# Recognition of an AbiEii toxin by a nanobody

The target was a nucleotidyl transferase toxin of the AbiEii family, from a type IV toxin-antitoxin system of Pseudobutyrivibrio; the sequence may represent just one domain.

Target sequence: MTIGEMFSCKFIEGKELYPLQKWYNSLLAKTPDDIDVADVLHMFRQKMFMEFAVEKALDMLQENIFIGELWPGELLEKISMLDAGMFHNQKSKLEYIKKKGTSELKDYTCSFFEDDIQDIKNSLARIHSILEII

Starting nanobody: QVKLQESGGGLVQPGGSLRLSCASSVPIIGLNFMGWYRQAPGKQRELVAGIDRDGDTEYADSVKGRFTISRDDAKNTVFLQMNSLTTEDTAVYYCNAERISRSGTSQYWGQGTQVTVSS

A model of the two together, with the target as the first chain:
């Protein structure tokens, strides 16, 4: 079942589609298993399919804390900046992600630039704050 | 920061081959794009070949089919195999790397290596 079928969405029609419209049509043609981190980040930027995007993001982060499209920690940062209400009933997943990220960051510091490391630390701190209120 | 060191340049006859290497002081898996540019006397610097983190490549039209860019993540090195060289390929070849972070895009350049194609 494609994303378009799941949400009953129609393709945008036209001869010369804008890049965002082309991406939207390509997304609707994908199945949930075909969704990559770039798609999830696009959904967050466009505020589209937000509950689905959060579920996919948390699944991805449980496997790879540092996953991103352009830089390590990009998805973690985006999740850390969402409203705490988006994580209703997701506390245990966020606790796991925070614990895993804190532990693994020590193991991977030689593979990252220092500013990426600091950004990841800031993201984990925001997740900690979210966990305190949910 | 990121330091790039080219090697493999030199003098070669038309029809010959050279292999350029660009060694990085940091893991190249952390760089979004690496490539080779060249500049001949009196001309602007032009992209010759590039490779991104996913391994996708691009080439200038003038070198397609003759040059091959590749990467070795374990050696932190990018290579440019140059075959069927002509005098038009004579230039200084520069290694370039691009890194994208939350704060923006950074460019890094090697010092260049001379390639001379002459009989």
């Amino acid at each position: 079942m494609t994303i378009g079928e799941m949400f009953s969405c129609k393709f945008i029609e036209g001869k010369e589609l804008y890049p965002l419209q082309k991406w939207y049509n390509s997304l609707l043609a994908k199945t949930p298993d075909d969704i990559d981190v770039a798609d999830v980040l696009h959904m967050f930027r466009q505020k589209m399919f937000m509950e689905f995007a959060v579920e996919k993001a948390l699944d991805m982060l449980q496997e790879n804390i540092f996953i991103g499209e352009l830089w390590p920690g990009e998805l973690l940062e985006k999740i850390s900046m969402l409203d705490a209400g988006m994580f209703h009933n997701q506390k245990s997943k966020l606790e796991y992600i925070k614990k895993k990220g804190t532990s693994e960051l020590k193991d991977y510091t030689c593979s990252f630039f220092e500013d990426d490391i600091q950004d990841i630390k800031n993201s984990l701190a925001r997740i900690h704050s979210i966990l305190e209120i949910i | 920061q990121v330091k790039l060191q080219e090697s493999g340049g030199g003098l070669v006859q038309p029809g010959g081959s050279l292999r350029l290497s660009c060694a990085s002081s940091v893991p190249i898996i952390g760089l979004n794009f690496m490539g080779w540019y060249r500049q001949a006397p009196g001309k602007q610097r032009e992209l010759v070949a590039g490779i991104d983190r996913d391994g996708d490549t691009e080439y200038a039209d003038s070198v397609k089919g003759r040059f091959t860019i590749s990467r070795d993540d374990a050696k932190n090195t990018v290579f440019l195999q140059m075959n069927s060289l002509t005098t038009e390929d004579t230039a200084v070849y520069y290694c370039n790397a691009e890194r994208i972070s939350r704060s923006g895009t950074s460019q890094y350049w090697g010092q260049g290596t001379q390639v001379t194609v002459s009989s």

The target's site combined loop residues E69, L70, W71, P72 and F113 with the acidic helical residues E77, D115, D116 and D119. Numbering runs sequentially along each chain, not by an antibody scheme. All structures and binding outcomes here were computed, and none was measured.

In the starting nanobody, V2, V26 and R99 lay against target F113, and I100 against target L70 and W71. Binder N32 hydrogen-bonded to the L70 backbone, R99 formed salt bridges with D115 and D116, and R102 paired with E77. Each mutant was built on and compared with the template, the best design so far. All mutations were in the nanobody.

## Mutant 1

R53->Y + R102->Y + S103->N was predicted to destabilize the complex greatly. In CDR3, R102 had rested against target W71, E77 and D119, a partly acidic surface suited to arginine. R53 in CDR2 and S103 in CDR3 had only grazed the target. No reliable pose emerged, and the loss could not be assigned to one mutation.

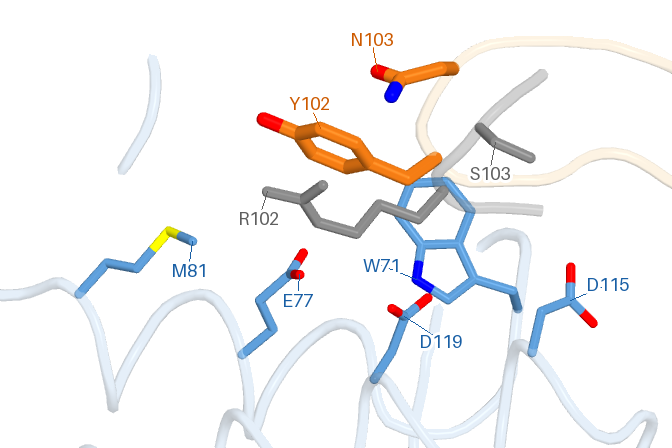
R102->Y and S103->N overlaid on the template's pose near target W71, E77, D115 and D119, with old side chains gray, new ones orange and target residues blue. Only one of the repeated predictions is pictured each time, with dashes for its possible hydrogen bonds; the discussion ignores those that don't recur across predictions.

## Mutant 2

P27->G + R102->S was a far poorer predicted binder, with no dependable placement on the target. Serine could not reproduce R102's salt bridge to target E77. P27 had merely brushed target C110, but glycine there may have loosened CDR1.

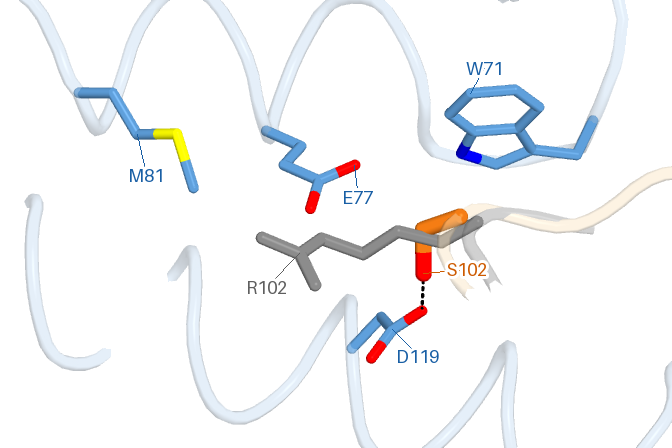
R102->S beside target W71, E77 and D119.

## Mutant 3

G30->H + L31->A, both in CDR1, was predicted to bind much worse. The original residues had made only glancing contact with target F113, and the mutant's pose was uncertain, so the contacts did not explain the decline.

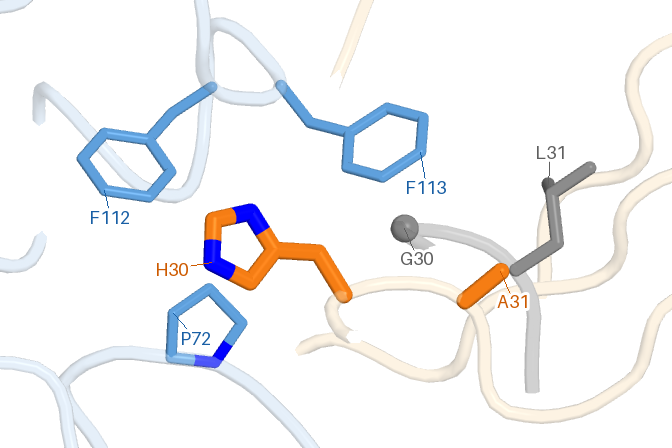
G30->H and L31->A near target P72, F112 and F113.

## Mutant 4

R99->N + S101->L in CDR3 was predicted to destabilize the complex severely, leaving no credible pose. Asparagine lacked the reach and charge that had let R99 both cover target F113 and pair with D115 and D116. Leucine also introduced a nonpolar group where S101 had skirted those aspartates.

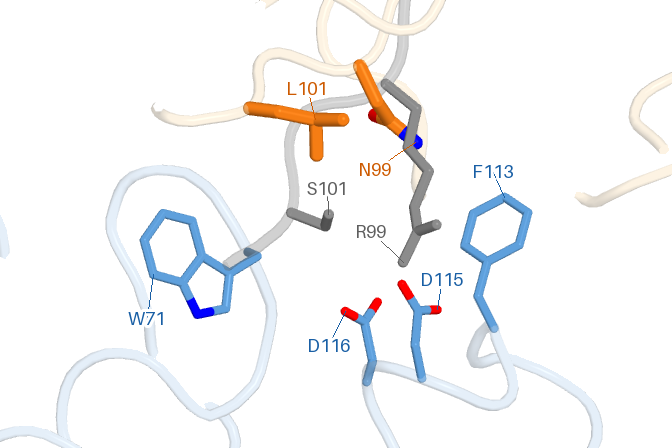
R99->N and S101->L overlaid on the template's pose, with target W71, F113, D115 and D116.

## Mutant 5

P27->I + R99->Q was predicted to bind far worse and could not be placed with confidence. Glutamine was longer than asparagine but equally neutral, suggesting that target D115 and D116 favored a positive partner. The replacement of P27, at the interface's edge, may also have contributed.

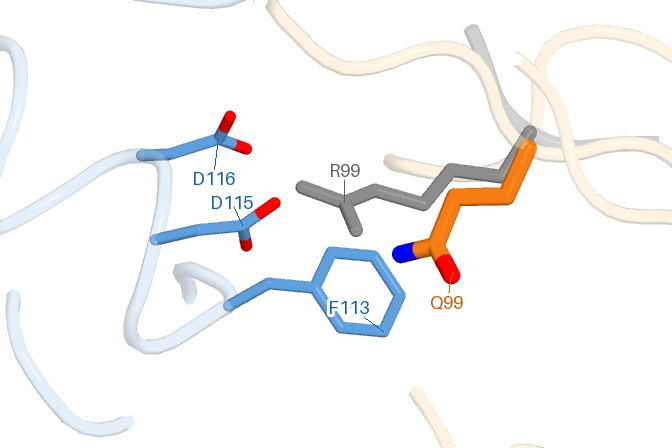
R99->Q overlaid on the template's pose beside target F113, D115 and D116.

## Mutant 6

G30->R + R102->P + S103->R was predicted to stabilize the complex. Where glycine had scarcely reached target F113, R30 lay against W71, P72, F112 and F113 and formed a salt bridge with D116. Arginine suits such a surface, since its long side chain can cover rings while its tip meets a carboxylate.

R103 turned a faint contact with target D115 into salt bridges with D115 and D119, and binder R53 gained a hydrogen bond to the E69 backbone. P102 still packed against W71 but gave up the E77 pairing, which was therefore dispensable in this combination. No mutation could be credited alone, and all three entered the new template.

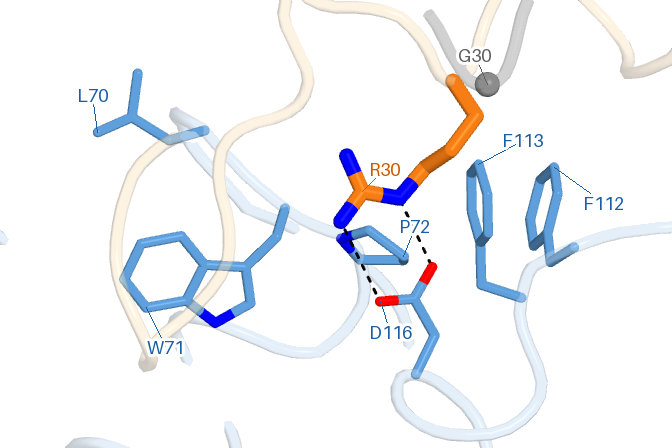
G30->R among target W71, P72, F112, F113 and D116.

## Mutant 7

R30->Y + R99->Q + P102->M was a much poorer predicted binder and lacked a trustworthy pose. Both arginines had joined packing on target F113 to pairing with D116. Tyrosine and glutamine could offer surface but no charge, a likely cause of the loss. Methionine also replaced the rigid proline beside target W71.

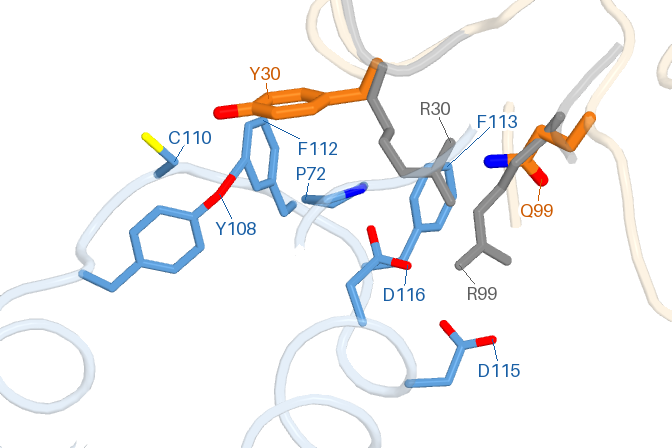
R30->Y and R99->Q overlaid on the template's pose near target P72, F113, D115 and D116.

## Mutant 8

I100->T + S101->R was predicted to destabilize the complex sharply, and no convincing pose remained. I100 had made a nonpolar contact with target L70 and W71, for which the smaller, more polar threonine was probably less suited. S101 had only skimmed W71, and arginine there may have crowded the CDR3 loop.

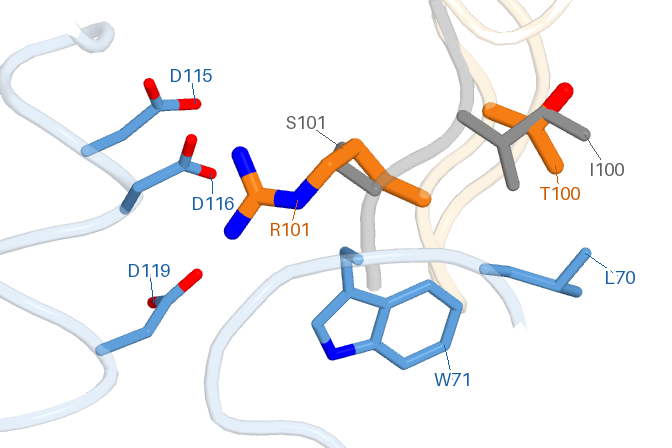
I100->T and S101->R near target L70, W71, D115, D116 and D119.

## Mutant 9

R53->S + Y108->N was predicted to bind worse. R53 had hydrogen-bonded to the backbone of target E69 and L70, while binder Y108 in CDR3 had lightly touched F113. Neither replacement kept a steady contact, presumably because both were too short.

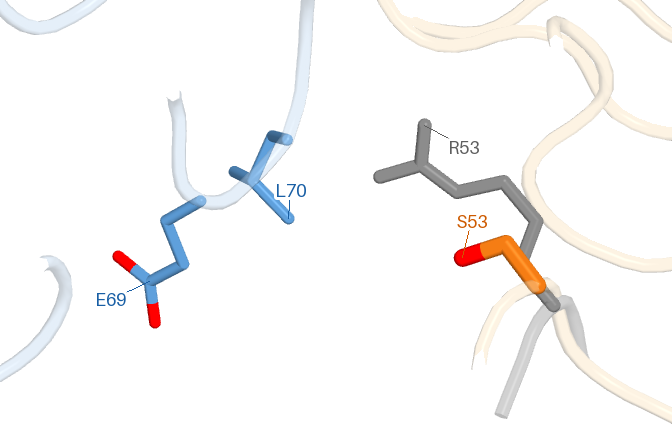
R53->S opposite target E69 and L70.

## Mutant 10

S101->N + P102->A was a poorer predicted binder. Yet N101 packed more closely against target W71 than serine had and added a hydrogen bond to D115, while A102 retained contact with W71. The contacts did not account for the result; losing proline's restraint on CDR3 was one possibility.

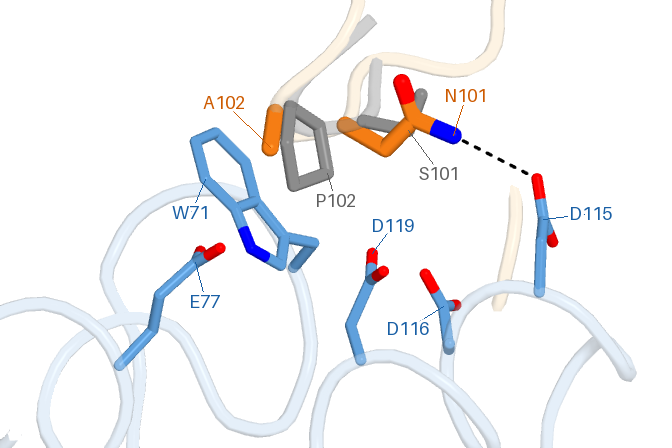
S101->N and P102->A near target W71, D115 and D116.

## Mutant 11

L31->G + I100->T was predicted to bind far worse, without a reliable pose. This second loss involving threonine strengthened the inference that target L70 and W71 favored a hydrophobic partner at binder position 100. However, glycine also removed the side chain that had grazed F113.

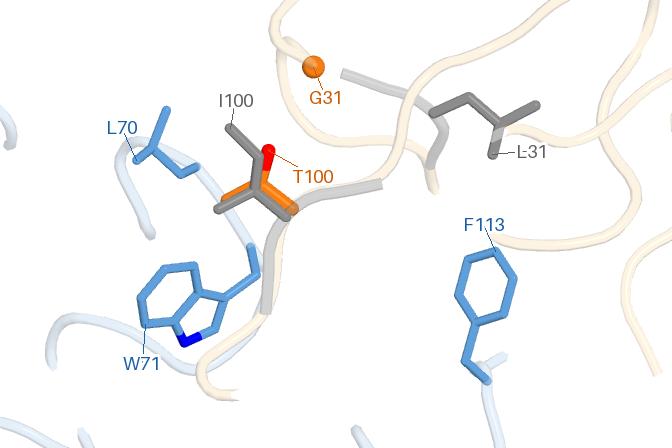
L31->G and I100->T with target L70, W71 and F113.

## Mutant 12

R30->K + N32->D + R103->P was predicted to destabilize the complex heavily, leaving its geometry uncertain. Lysine kept R30's charge but lacked its flat guanidinium group for packing against the target's rings. Aspartate brought negative charge to where N32 had bonded with the target L70 backbone, and proline could not supply R103's salt bridges to D115 and D119.

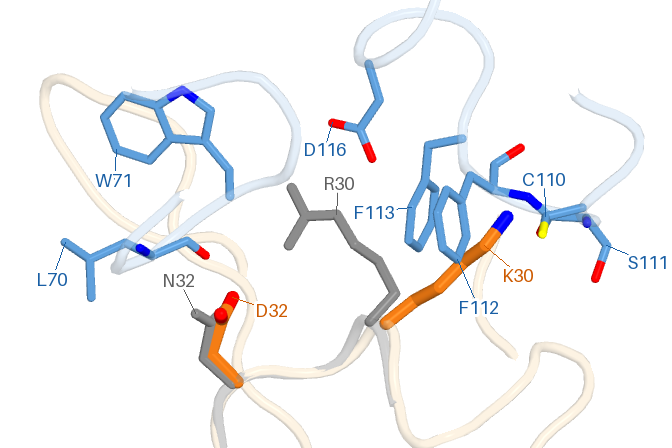
R30->K and N32->D overlaid on the template's pose near target L70, W71, F113 and D116.

## Mutant 13

N32->D + R99->T + R103->N was a far poorer predicted binder, again with no credible pose. It removed the arginines paired with target D115, D116 and D119 and replaced N32's hydrogen-bond donor with an acid. Every mutation made the nanobody more negative, probably a poor match for this acidic site.

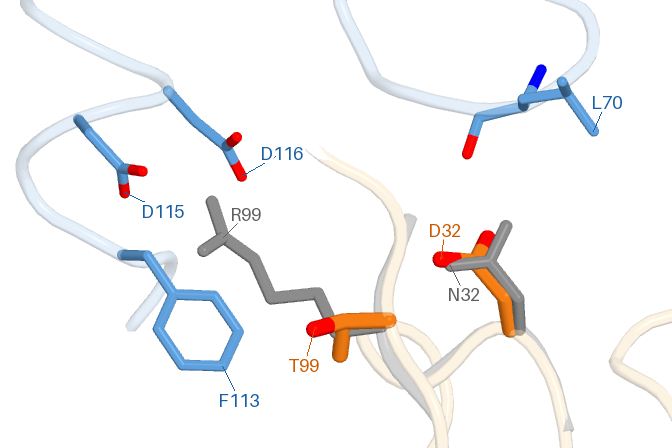
N32->D and R99->T overlaid on the template's pose with target L70, F113, D115 and D116.

## Mutant 14

L31->F + S106->T was predicted to bind better. Leucine had only brushed target F113, whereas F31 packed against it, bringing the aromatic rings together. Neither serine nor threonine at CDR3 position 106 made steady target contact, so F31 was the likelier source of the gain, although it was not tested alone. Both mutations were carried into the template.

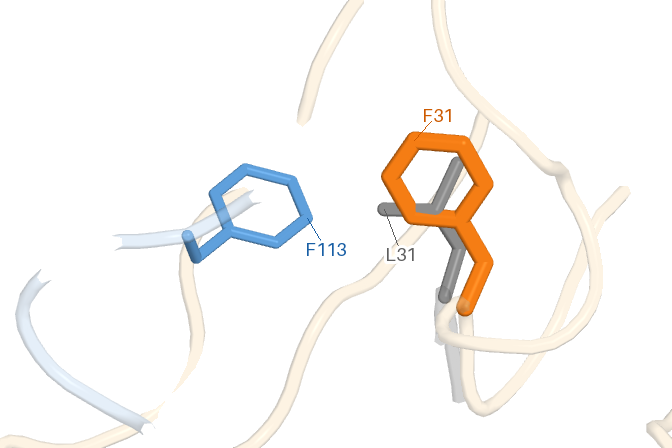
L31->F beside target F113.

## Mutant 15

R53->G + I100->P + Y108->F was predicted to destabilize the complex greatly, and the mutant could not be positioned reliably. Glycine removed the arginine that had bonded to the target E69 backbone. Proline may have bent CDR3 away from L70 and W71, where I100 had packed. Phenylalanine was a milder change, preserving the ring near target F113.

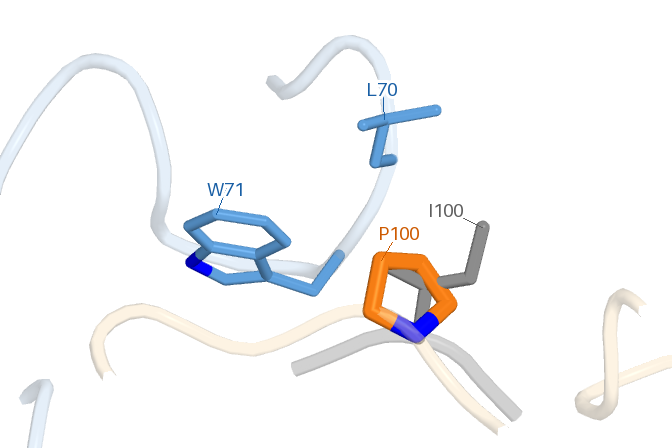
I100->P next to target L70 and W71.

## Mutant 16

P27->V + D56->S left predicted binding essentially unchanged, and the template was retained. Neither P27 in CDR1 nor D56 in CDR2 had made steady contact in this template. V27 just reached target S111 and S56 remained unengaged, consistent with peripheral positions.

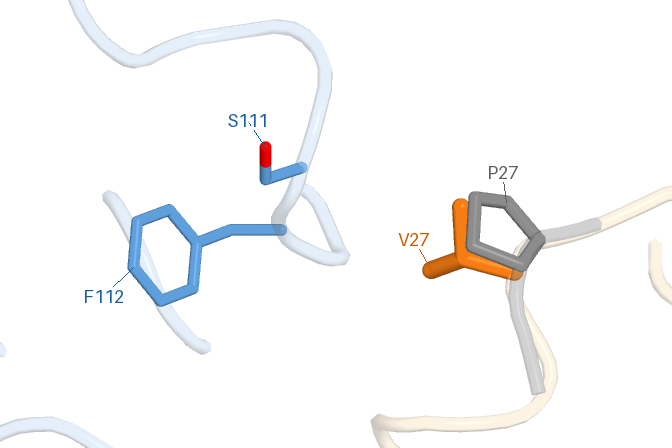
P27->V near target S111 and F112.

## Mutant 17

R30->Y + R99->M + R103->Q was predicted to bind much worse and yielded no dependable pose. Tyrosine and methionine could in principle still pack against target F113, but the mutations removed the positive charges facing D115, D116 and D119. Bulk alone apparently did not replace them.

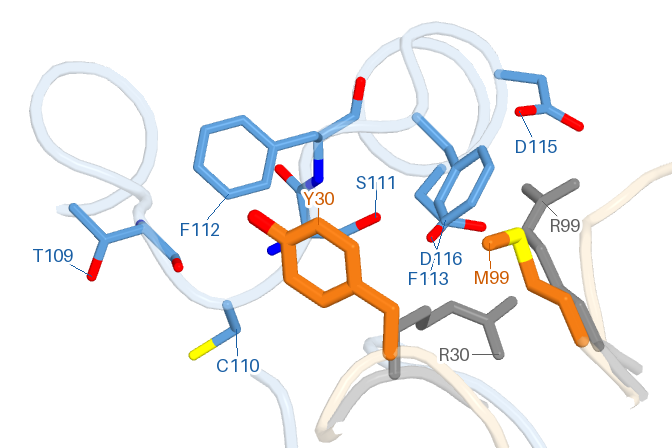
R30->Y and R99->M overlaid on the template's pose near target F112, F113, D115 and D116.

## The resulting design

Mutant 14 was the best overall, carrying G30->R + L31->F + R102->P + S103->R + S106->T. It was a far better predicted binder than the starting nanobody, though its modelled interface was only moderately confident.

Final nanobody: QVKLQESGGGLVQPGGSLRLSCASSVPIIRFNFMGWYRQAPGKQRELVAGIDRDGDTEYADSVKGRFTISRDDAKNTVFLQMNSLTTEDTAVYYCNAERISPRGTTQYWGQGTQVTVSS

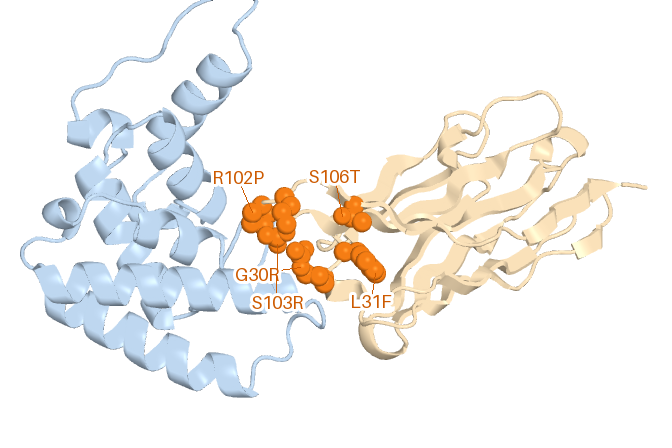
The whole final complex, with the target pale blue, the nanobody pale orange and side chains that differ from the start as orange spheres.

## What the predictions favored

The predictions favored a binder that covered the target's aromatic residues while pairing with the neighboring aspartates. Arginine suited binder position 30, spanning target W71, P72, F113 and D116; position 99, spanning F113, D115 and D116; and position 103, facing D115 and D119.

Nonpolar packing came from binder V2 and F31 against target F113, I100 against L70 and W71, and P102 against W71. Hydrogen-bond donors at binder N32 and R53 engaged the backbone of target L70 and E69, respectively.

The predictions argued against removing the interface arginines, placing an acid at binder position 32, shrinking position 31, or putting threonine or proline at position 100. Extra charge or an extra hydrogen bond at position 101 did not ensure a gain. Because every mutant combined mutations, these preferences remained inferences from combinations rather than isolated effects.